# Nanobody design against tartrate dehydrogenase decarboxylase

Target, tartrate dehydrogenase decarboxylase from Dothideomycetes: MPRAPTHMIEVIGEPNRSASIRMSNYNGSAKSSEKKGDVPQDDVRELMSLVSSLRGFPSHPSKDVYGLDTKISLNTMEIQWSNEEDDAAMQGGELAGEQKDEFKRIVESVEALGRQFARQDSAV

Starting nanobody, numbered sequentially along its chain: QVQLVESGGGLVQAEGSLRLSCLVSGDVRRILLMGWYRQAPGKQREFVARIFFDGSTKYADSVRGRFTISKDNSKKTLYLQMGSLQPEDTAVYYCRLESSGNYWGQGTQVTVSS

Here is the predicted structure of the unmutated complex.
């Protein structure tokens, strides 16, 4: 089994509407805490613009090609992408520096959205 | 439709300070993140600092502790306070709107003399 995450952030909604956001922490396989909230429509629109660049970025099912020990799973009407997918984007070489930086910017932006908007404790 | 205009560059002696400004104008509704980059002669452009909409910041290791990024949302202005400047900080500094449309300013020259 792949390792369970220690921390997860989920943003669920539609591009032109507000979205729900959840931040979860795990102790082993068990969820130990969760916070939730809503991301305003304007912030959702900006996040969607930012993540659209991930289309066609390299992925690898087991190698941490972005170097952040972080998984992104993106699923919209237009884009289904994950950095842990198999194959067509798999490579033996290095990523372009701009792609690593873009991935990092997306991770950090989602973390910022979580800090700002996922503030309400919810039952685990 | 979006313009970024840097200012505040110039010639300064080592250990000196400068404050760069970047004015954002045009049709920008929401900014998730902005940053500063620099390019020294003969080198690739490198990341310097980044600020997110919630005020959190990230820095390149080479400038951590010496540079401070900040913003003033009411003035639509991004700042870079540079302290303890060294000759290796000599570069053209660019501001960048990193979320909506990926815009760059024209750059402002910073020259640090020993």
């Amino acid at each position: 089994m792949p390792r369970a995450p220690t921390h997860m952030i989920e943003v669920i909604g539609e591009p032109n509407r507000s979205a729900s956001i959840r931040m979860s922490n795990y102790n082993g396989s068990a969820k130990s805490s969760e916070k939730k909230g809503d991301v305003p429509q304007d912030d959702v629109r900006e996040l969607m613009s930012l993540v659209s660049s991930l289309r066609g970025f390299p992925s690898h099912p087991s190698k941490d090609v972005y170097g952040l020990d972080t998984k992104i799973s993106l699923n919209t009407m237009e884009i289904q992408w994950s950095n842990e997918e198999d194959d067509a984007a798999m490579q033996g070489g290095e990523l372009a520096g701009e792609q690593k930086d873009e991935f990092k910017r997306i991770v950090e932006s989602v973390e910022a959205l979580g800090r700002q908007f996922a503030r309400q404790d919810s039952a685990v | 439709q979006v313009q970024l205009v840097e200012s505040g560059g110039g010639l300064v002696q080592a250990e000196g300070s400068l404050r760069l400004s970047c004015l954002v104008s045009g049709d920008v509704r929401r900014i998730l993140l902005m940053g500063w980059y620099r390019q020294a002669p003969g080198k690739q452009r490198e990341f310097v600092a980044r600020i997110f909409f919630d005020g959190s910041t990230k820095y390149a290791d080479s400038v951590r502790g010496r540079f401070t990024i900040s913003k003033d949302n009411s003035k639509k202005t991004l700042y870079l306070q540079m302290g303890s400047l060294q000759p290796e900080d000599t570069a053209v500094y660019y501001c960048r709107l990193e979320s909506s449309g990926n815009y760059w300013g024209q750059g402002t020259q910073v020259t640090v003399s020993s």

All structures and binding outcomes here are computational predictions, and none has been measured.

## Contacts with the target's R105 and acidic residues

Q: The binder's F52 rests on target E108, S109 and A112. Its E98 lies against target R105 and forms a salt bridge with it, close to the like-charged D101. Is a mutant with F52->S and E98->I predicted to outperform the starting design?

A: No, it underperforms by a wide margin and has no reliable modelled pose. Losing an aromatic surface, a charge pair or both could explain this.

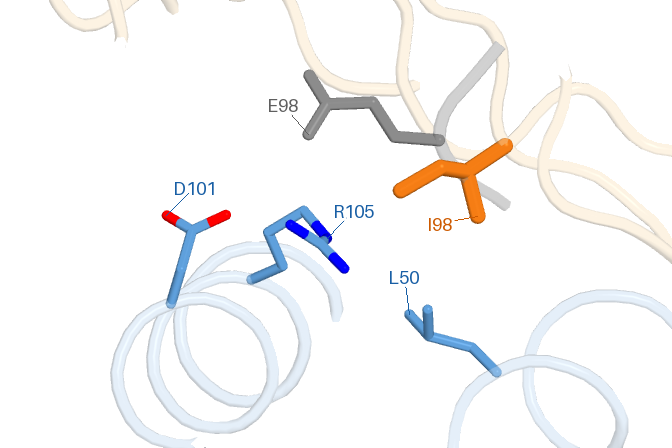
E98->I laid onto the earlier pose near target L50, D101 and R105, with the old side chain gray, the new one orange and target residues blue. Each close-up shows one of several predicted models, with close polar atoms joined by dashes; the discussion ignores those that don't recur across predictions.

Q: The binder's R30 touches target D43 and E46, pairing with D43. Its R96 pairs with the target's E98 and D101, close to R105. Is the predicted effect of R30->G with R96->H on affinity positive, negative or null?

A: Negative, and the placement becomes uncertain. Both substitutions remove positive charge facing acidic residues, which is the likely cost.

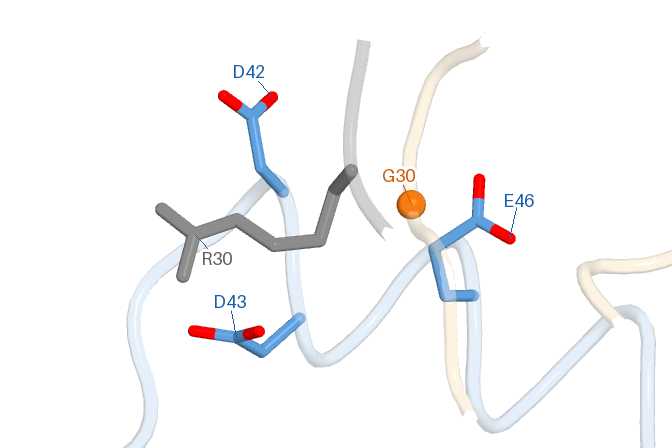
R30->G laid onto the earlier pose, beside target D42, D43 and E46.

Q: The binder's L32, in CDR1, sits against target E46 and L47. How is L32->Y expected to compare with the starting design?

A: It probably outperforms it, and becomes the best design so far. Y32 lies across target D42, D43 and E46, suggesting that a broad ring covers this stretch of helix better than leucine. Binder L33 gains target L50, and binder F53 gains E46 and S109, although binder R30 loses its salt bridge to D43.

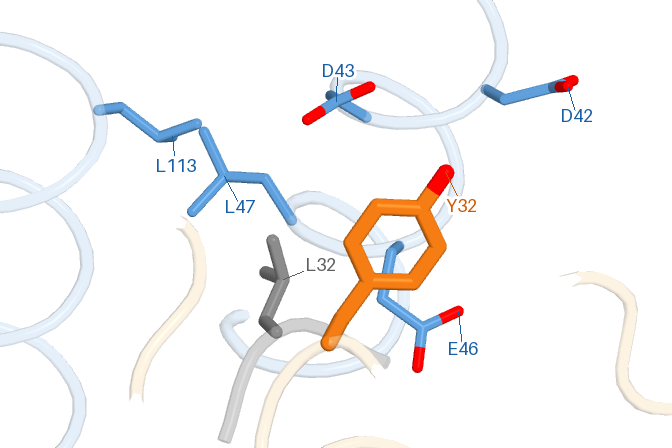
L32->Y among target D42, D43, E46, L47 and L113.

## The polar edges at CDR2 and CDR3

Q: The binder's S56 hydrogen bonds to target R115. Its S99 touches and hydrogen bonds to target E46, with backbone bonds to S49 and L50. Is S56->D with S99->D predicted to outperform the best design so far?

A: No, it falls far behind, with no dependable pose. Aspartate might suit target R115, but at binder position 99 it would face the negative E46, and that repulsion may dominate.

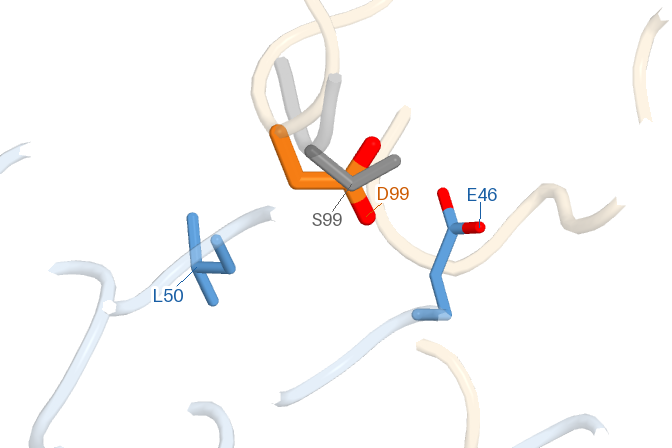
S99->D laid onto the earlier pose, next to target E46 and L50.

Q: The binder's D54 contacts target A112 and Q116 and forms a salt bridge with R115. Its S100 hydrogen bonds to target S49. What is the computed effect on affinity of D54->K with S100->R?

A: Strongly negative, and the complex cannot be modelled with confidence. Lysine would turn attraction to target R115 into repulsion, and arginine may be too bulky for the serine's place.

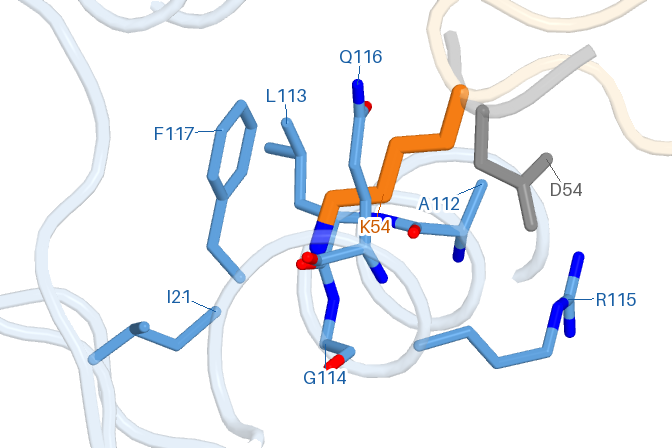
D54->K laid onto the earlier pose, near target A112, R115 and Q116.

Q: The binder's Y32 covers target D42, D43 and E46, while its S99 bonds to E46, S49 and L50. How should Y32->L with S99->G fare against the best design so far?

A: It probably underperforms badly, and its pose is unresolved. Returning to leucine undoes the earlier gain, while glycine removes a hydroxyl and may loosen CDR3.

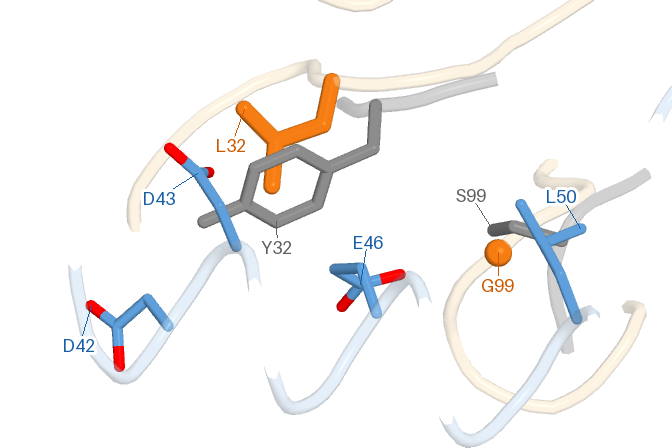
Y32->L and S99->G with target D42, D43, E46 and L50.

## Around the target's L113

Q: The binder's F53 lies against target E46, S109 and L113, and its S56 hydrogen bonds to R115. Does F53->L with S56->Y outperform the best design so far in the prediction?

A: No, it does much worse and finds no convincing placement. Leucine keeps position 53 hydrophobic but changes its shape, and tyrosine may crowd target R115. Either could be responsible.

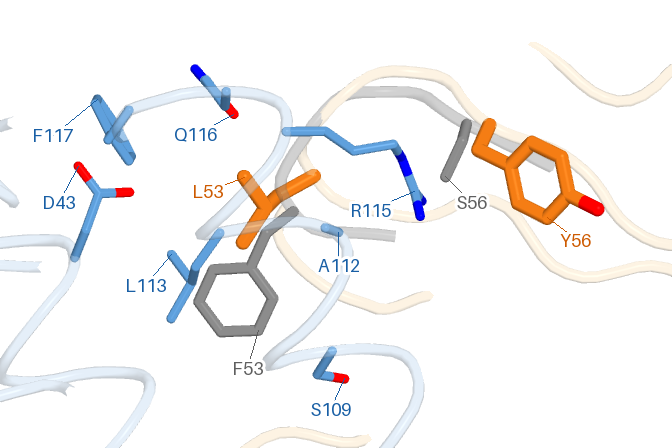
F53->L and S56->Y near target S109, A112, L113, R115 and F117.

Q: Beside F53 and its contacts with target E46, S109 and L113, the binder's D54 pairs with target R115. Is the predicted effect of F53->P with D54->E positive, negative or null?

A: Sharply negative, with no trustworthy pose. Glutamate keeps the charge, so proline's constraint on the CDR2 backbone is a natural suspect, though the longer acid could also fit poorly.

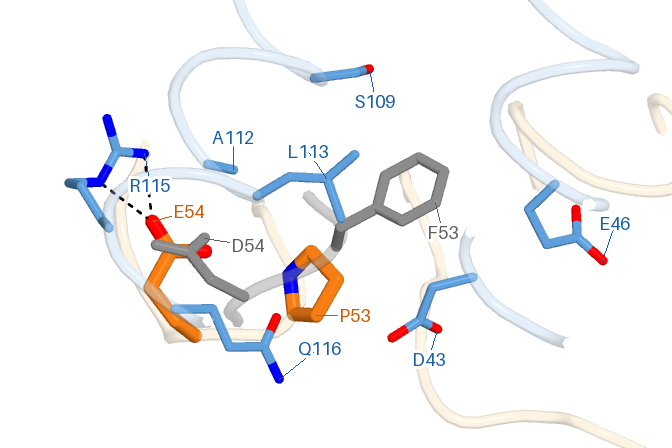
F53->P and D54->E near target E46, S109, L113 and R115.

Q: The binder's R29 forms a salt bridge with target D42 near the like-charged R45, and its F53 meets E46, S109 and L113. How is R29->E with F53->Y expected to compare with the best design so far?

A: It probably underperforms by a long way, and its position on the target is unclear. Glutamate would repel target D42, and tyrosine may bring a hydroxyl into nonpolar surroundings.

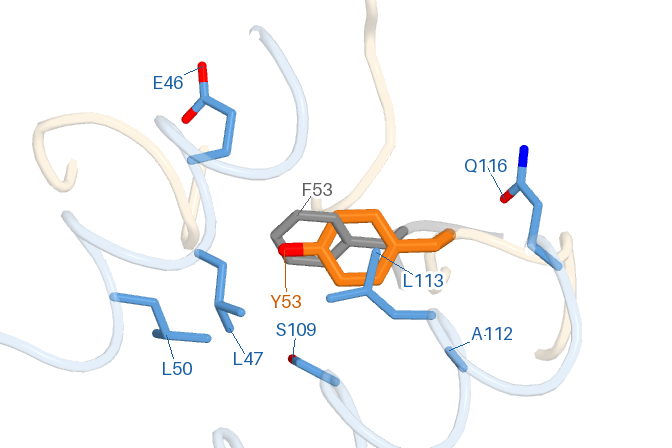
F53->Y among target E46, L47, L50, S109 and L113.

Q: The binder's Y32 lies on target D42, D43 and E46, and its L33 touches L50. Is Y32->R with L33->G predicted to outperform the best design so far?

A: No, it is far weaker in the prediction and lacks a credible pose. Arginine might seem suited to the acidic patch, but this mutant gives up both a ring and a hydrophobic side chain, whose packing may matter more than added charge.

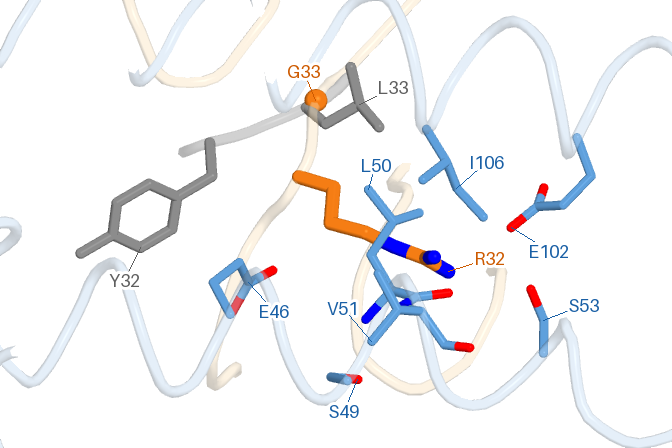
Y32->R and L33->G laid onto the earlier pose, near target E46, S49 and L50.

## CDR2 along the helix from R105 to F117

Q: The binder's R50 lies against target R105, although both are positive. Is the computed effect of R50->L on affinity positive, negative or null?

A: Strongly negative, leaving the pose in doubt. Removing a like charge looks helpful, and the contacts do not explain the loss. R50 paired with target D101 and E108 in the starting design, so it may still complement those acids at longer range.

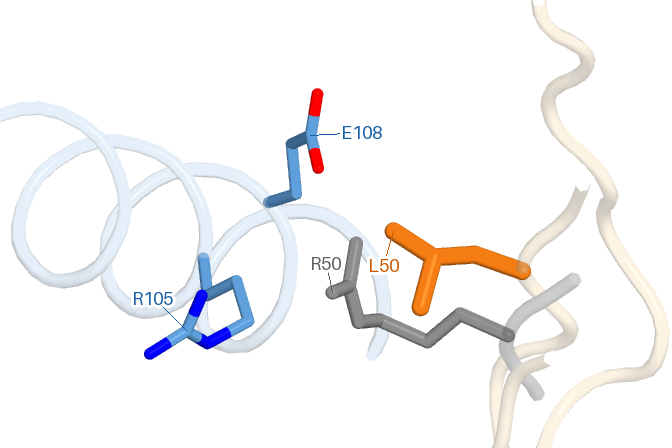
R50->L beside target R105 and E108.

Q: The binder's F52 now rests on target E108, and its S100 hydrogen bonds to S49. How should F52->S with S100->I fare against the best design so far?

A: It probably underperforms severely, with no reliable placement. Both mutants carrying F52->S have fared poorly, hinting that the ring matters, but isoleucine also removes a hydroxyl at position 100.

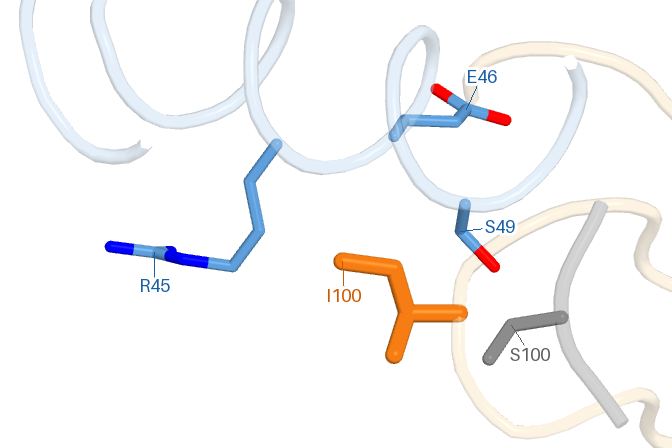
S100->I near target R45, E46 and S49.

Q: With the binder's F52 on target E108, is F52->M alone predicted to outperform the best design so far?

A: No, it underperforms greatly, and the model cannot settle on a pose. Methionine is sizeable and hydrophobic, so this isolated substitution suggests a need for a flat, rigid ring.

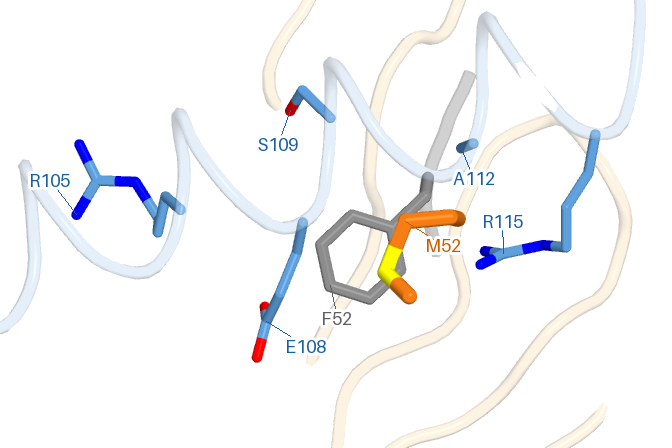
F52->M near target R105, E108, S109 and A112.

Q: The binder's F53 contacts target E46, S109 and L113, while its D54 touches A112 and Q116 and pairs with R115. What is the predicted effect on affinity of F53->R with D54->W?

A: Heavily negative, with an uncertain pose. Arginine would put a charge against target L113, and tryptophan would replace a salt bridge with bulk. Both may contribute.

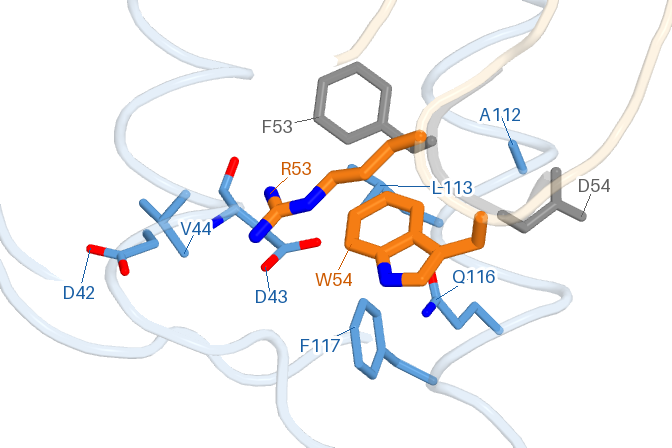
F53->R and D54->W laid onto the earlier pose, near target D43, A112, L113, Q116 and F117.

## Where CDR1 and CDR2 meet the target helices

Q: The binder's Y32 covers target D42, D43 and E46, and its F52 rests on E108. How is Y32->F with F52->Y expected to compare with the best design so far?

A: It probably outperforms it, and both substitutions are carried forward. F32 keeps target D43 and E46, while Y52 lies on E108 and S109 and hydrogen bonds to E108. Binder R30 regains its salt bridge to D43, L33 regains target R105, and F53 trades target E46 and S109 for A112. Keeping both rings while adding a hydrogen bond is a plausible reason, though neither substitution is tested alone.

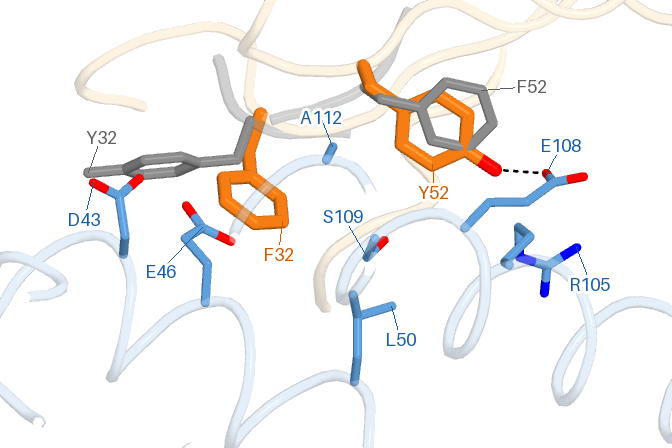
F52->Y and Y32->F with target D43, E46, E108, S109 and A112.

Q: The binder's L33 touches target L50 and R105, and its F53 now lies against A112, L113, Q116 and F117. Is L33->V with F53->I predicted to outperform the best design so far?

A: Yes, it outperforms, and both substitutions are kept. V33 holds only target R105, while I53 keeps A112, L113 and F117 and exchanges Q116 for D43. Binder F32 now reaches target L47 and L113, and binder R29 lies against D42. The smaller, branched side chains may let the loops seat more closely. Leucine at 53 fared poorly, but in a different background and alongside S56->Y, so the two cannot be compared directly.

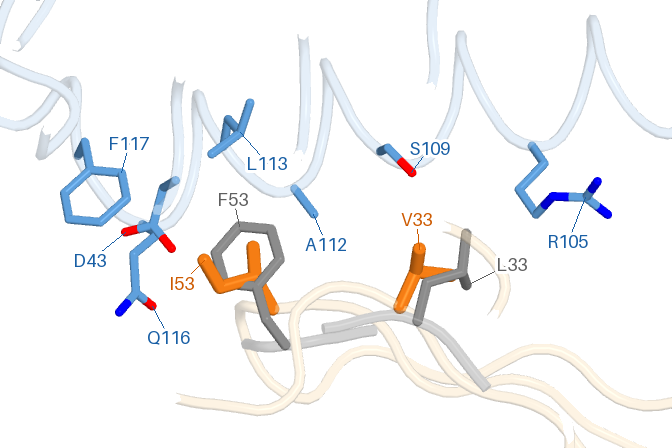
F53->I and L33->V near target D43, R105, A112, L113 and F117.

## What the target wants from a binder

The best design overall carries L32->F, L33->V, F52->Y and F53->I. Its interface is modelled with confidence, and it is predicted to bind far better than the starting design.

Final sequence: QVQLVESGGGLVQAEGSLRLSCLVSGDVRRIFVMGWYRQAPGKQREFVARIYIDGSTKYADSVRGRFTISKDNSKKTLYLQMGSLQPEDTAVYYCRLESSGNYWGQGTQVTVSS

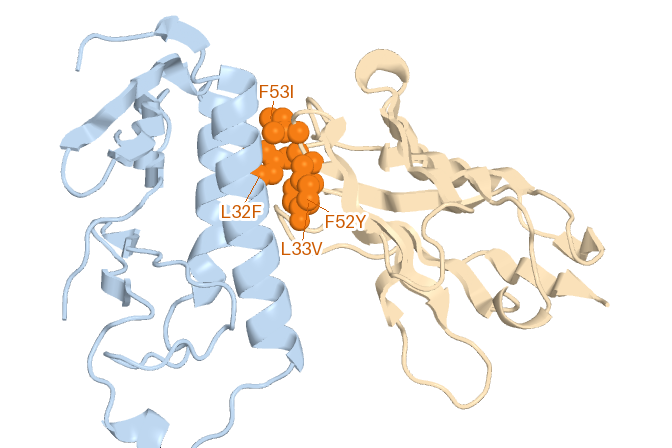
The whole final complex, with the target pale blue, the binder pale orange and side chains that differ from the start as orange spheres.

The predictions favor aromatic rings at two binder positions: 32, over target D43, E46, L47 and L113, and 52, where tyrosine can also hydrogen bond to target E108. Compact hydrophobic residues suit binder position 53, against target A112, L113 and F117, and position 33, against R105, although these two were changed together.

Around this core, the predictions favor matched charges: binder R29 and R30 facing target D42 and D43, binder D54 facing R115, and binder E98 facing R105. Small serines at binder positions 56, 99 and 100 supply hydrogen bonds to target R115 and E46. The evidence for these charges and serines comes from paired substitutions, so each role is an inference.

The clearest things to avoid, each predicted to be costly on its own, are trading the ring at binder position 52 for methionine and replacing binder R50 with leucine, despite its closeness to target R105. The predictions also disfavor mutants that reverse the charge at binder positions 29 or 54, or put acid at 99, glycine at 33, or proline or arginine at 53.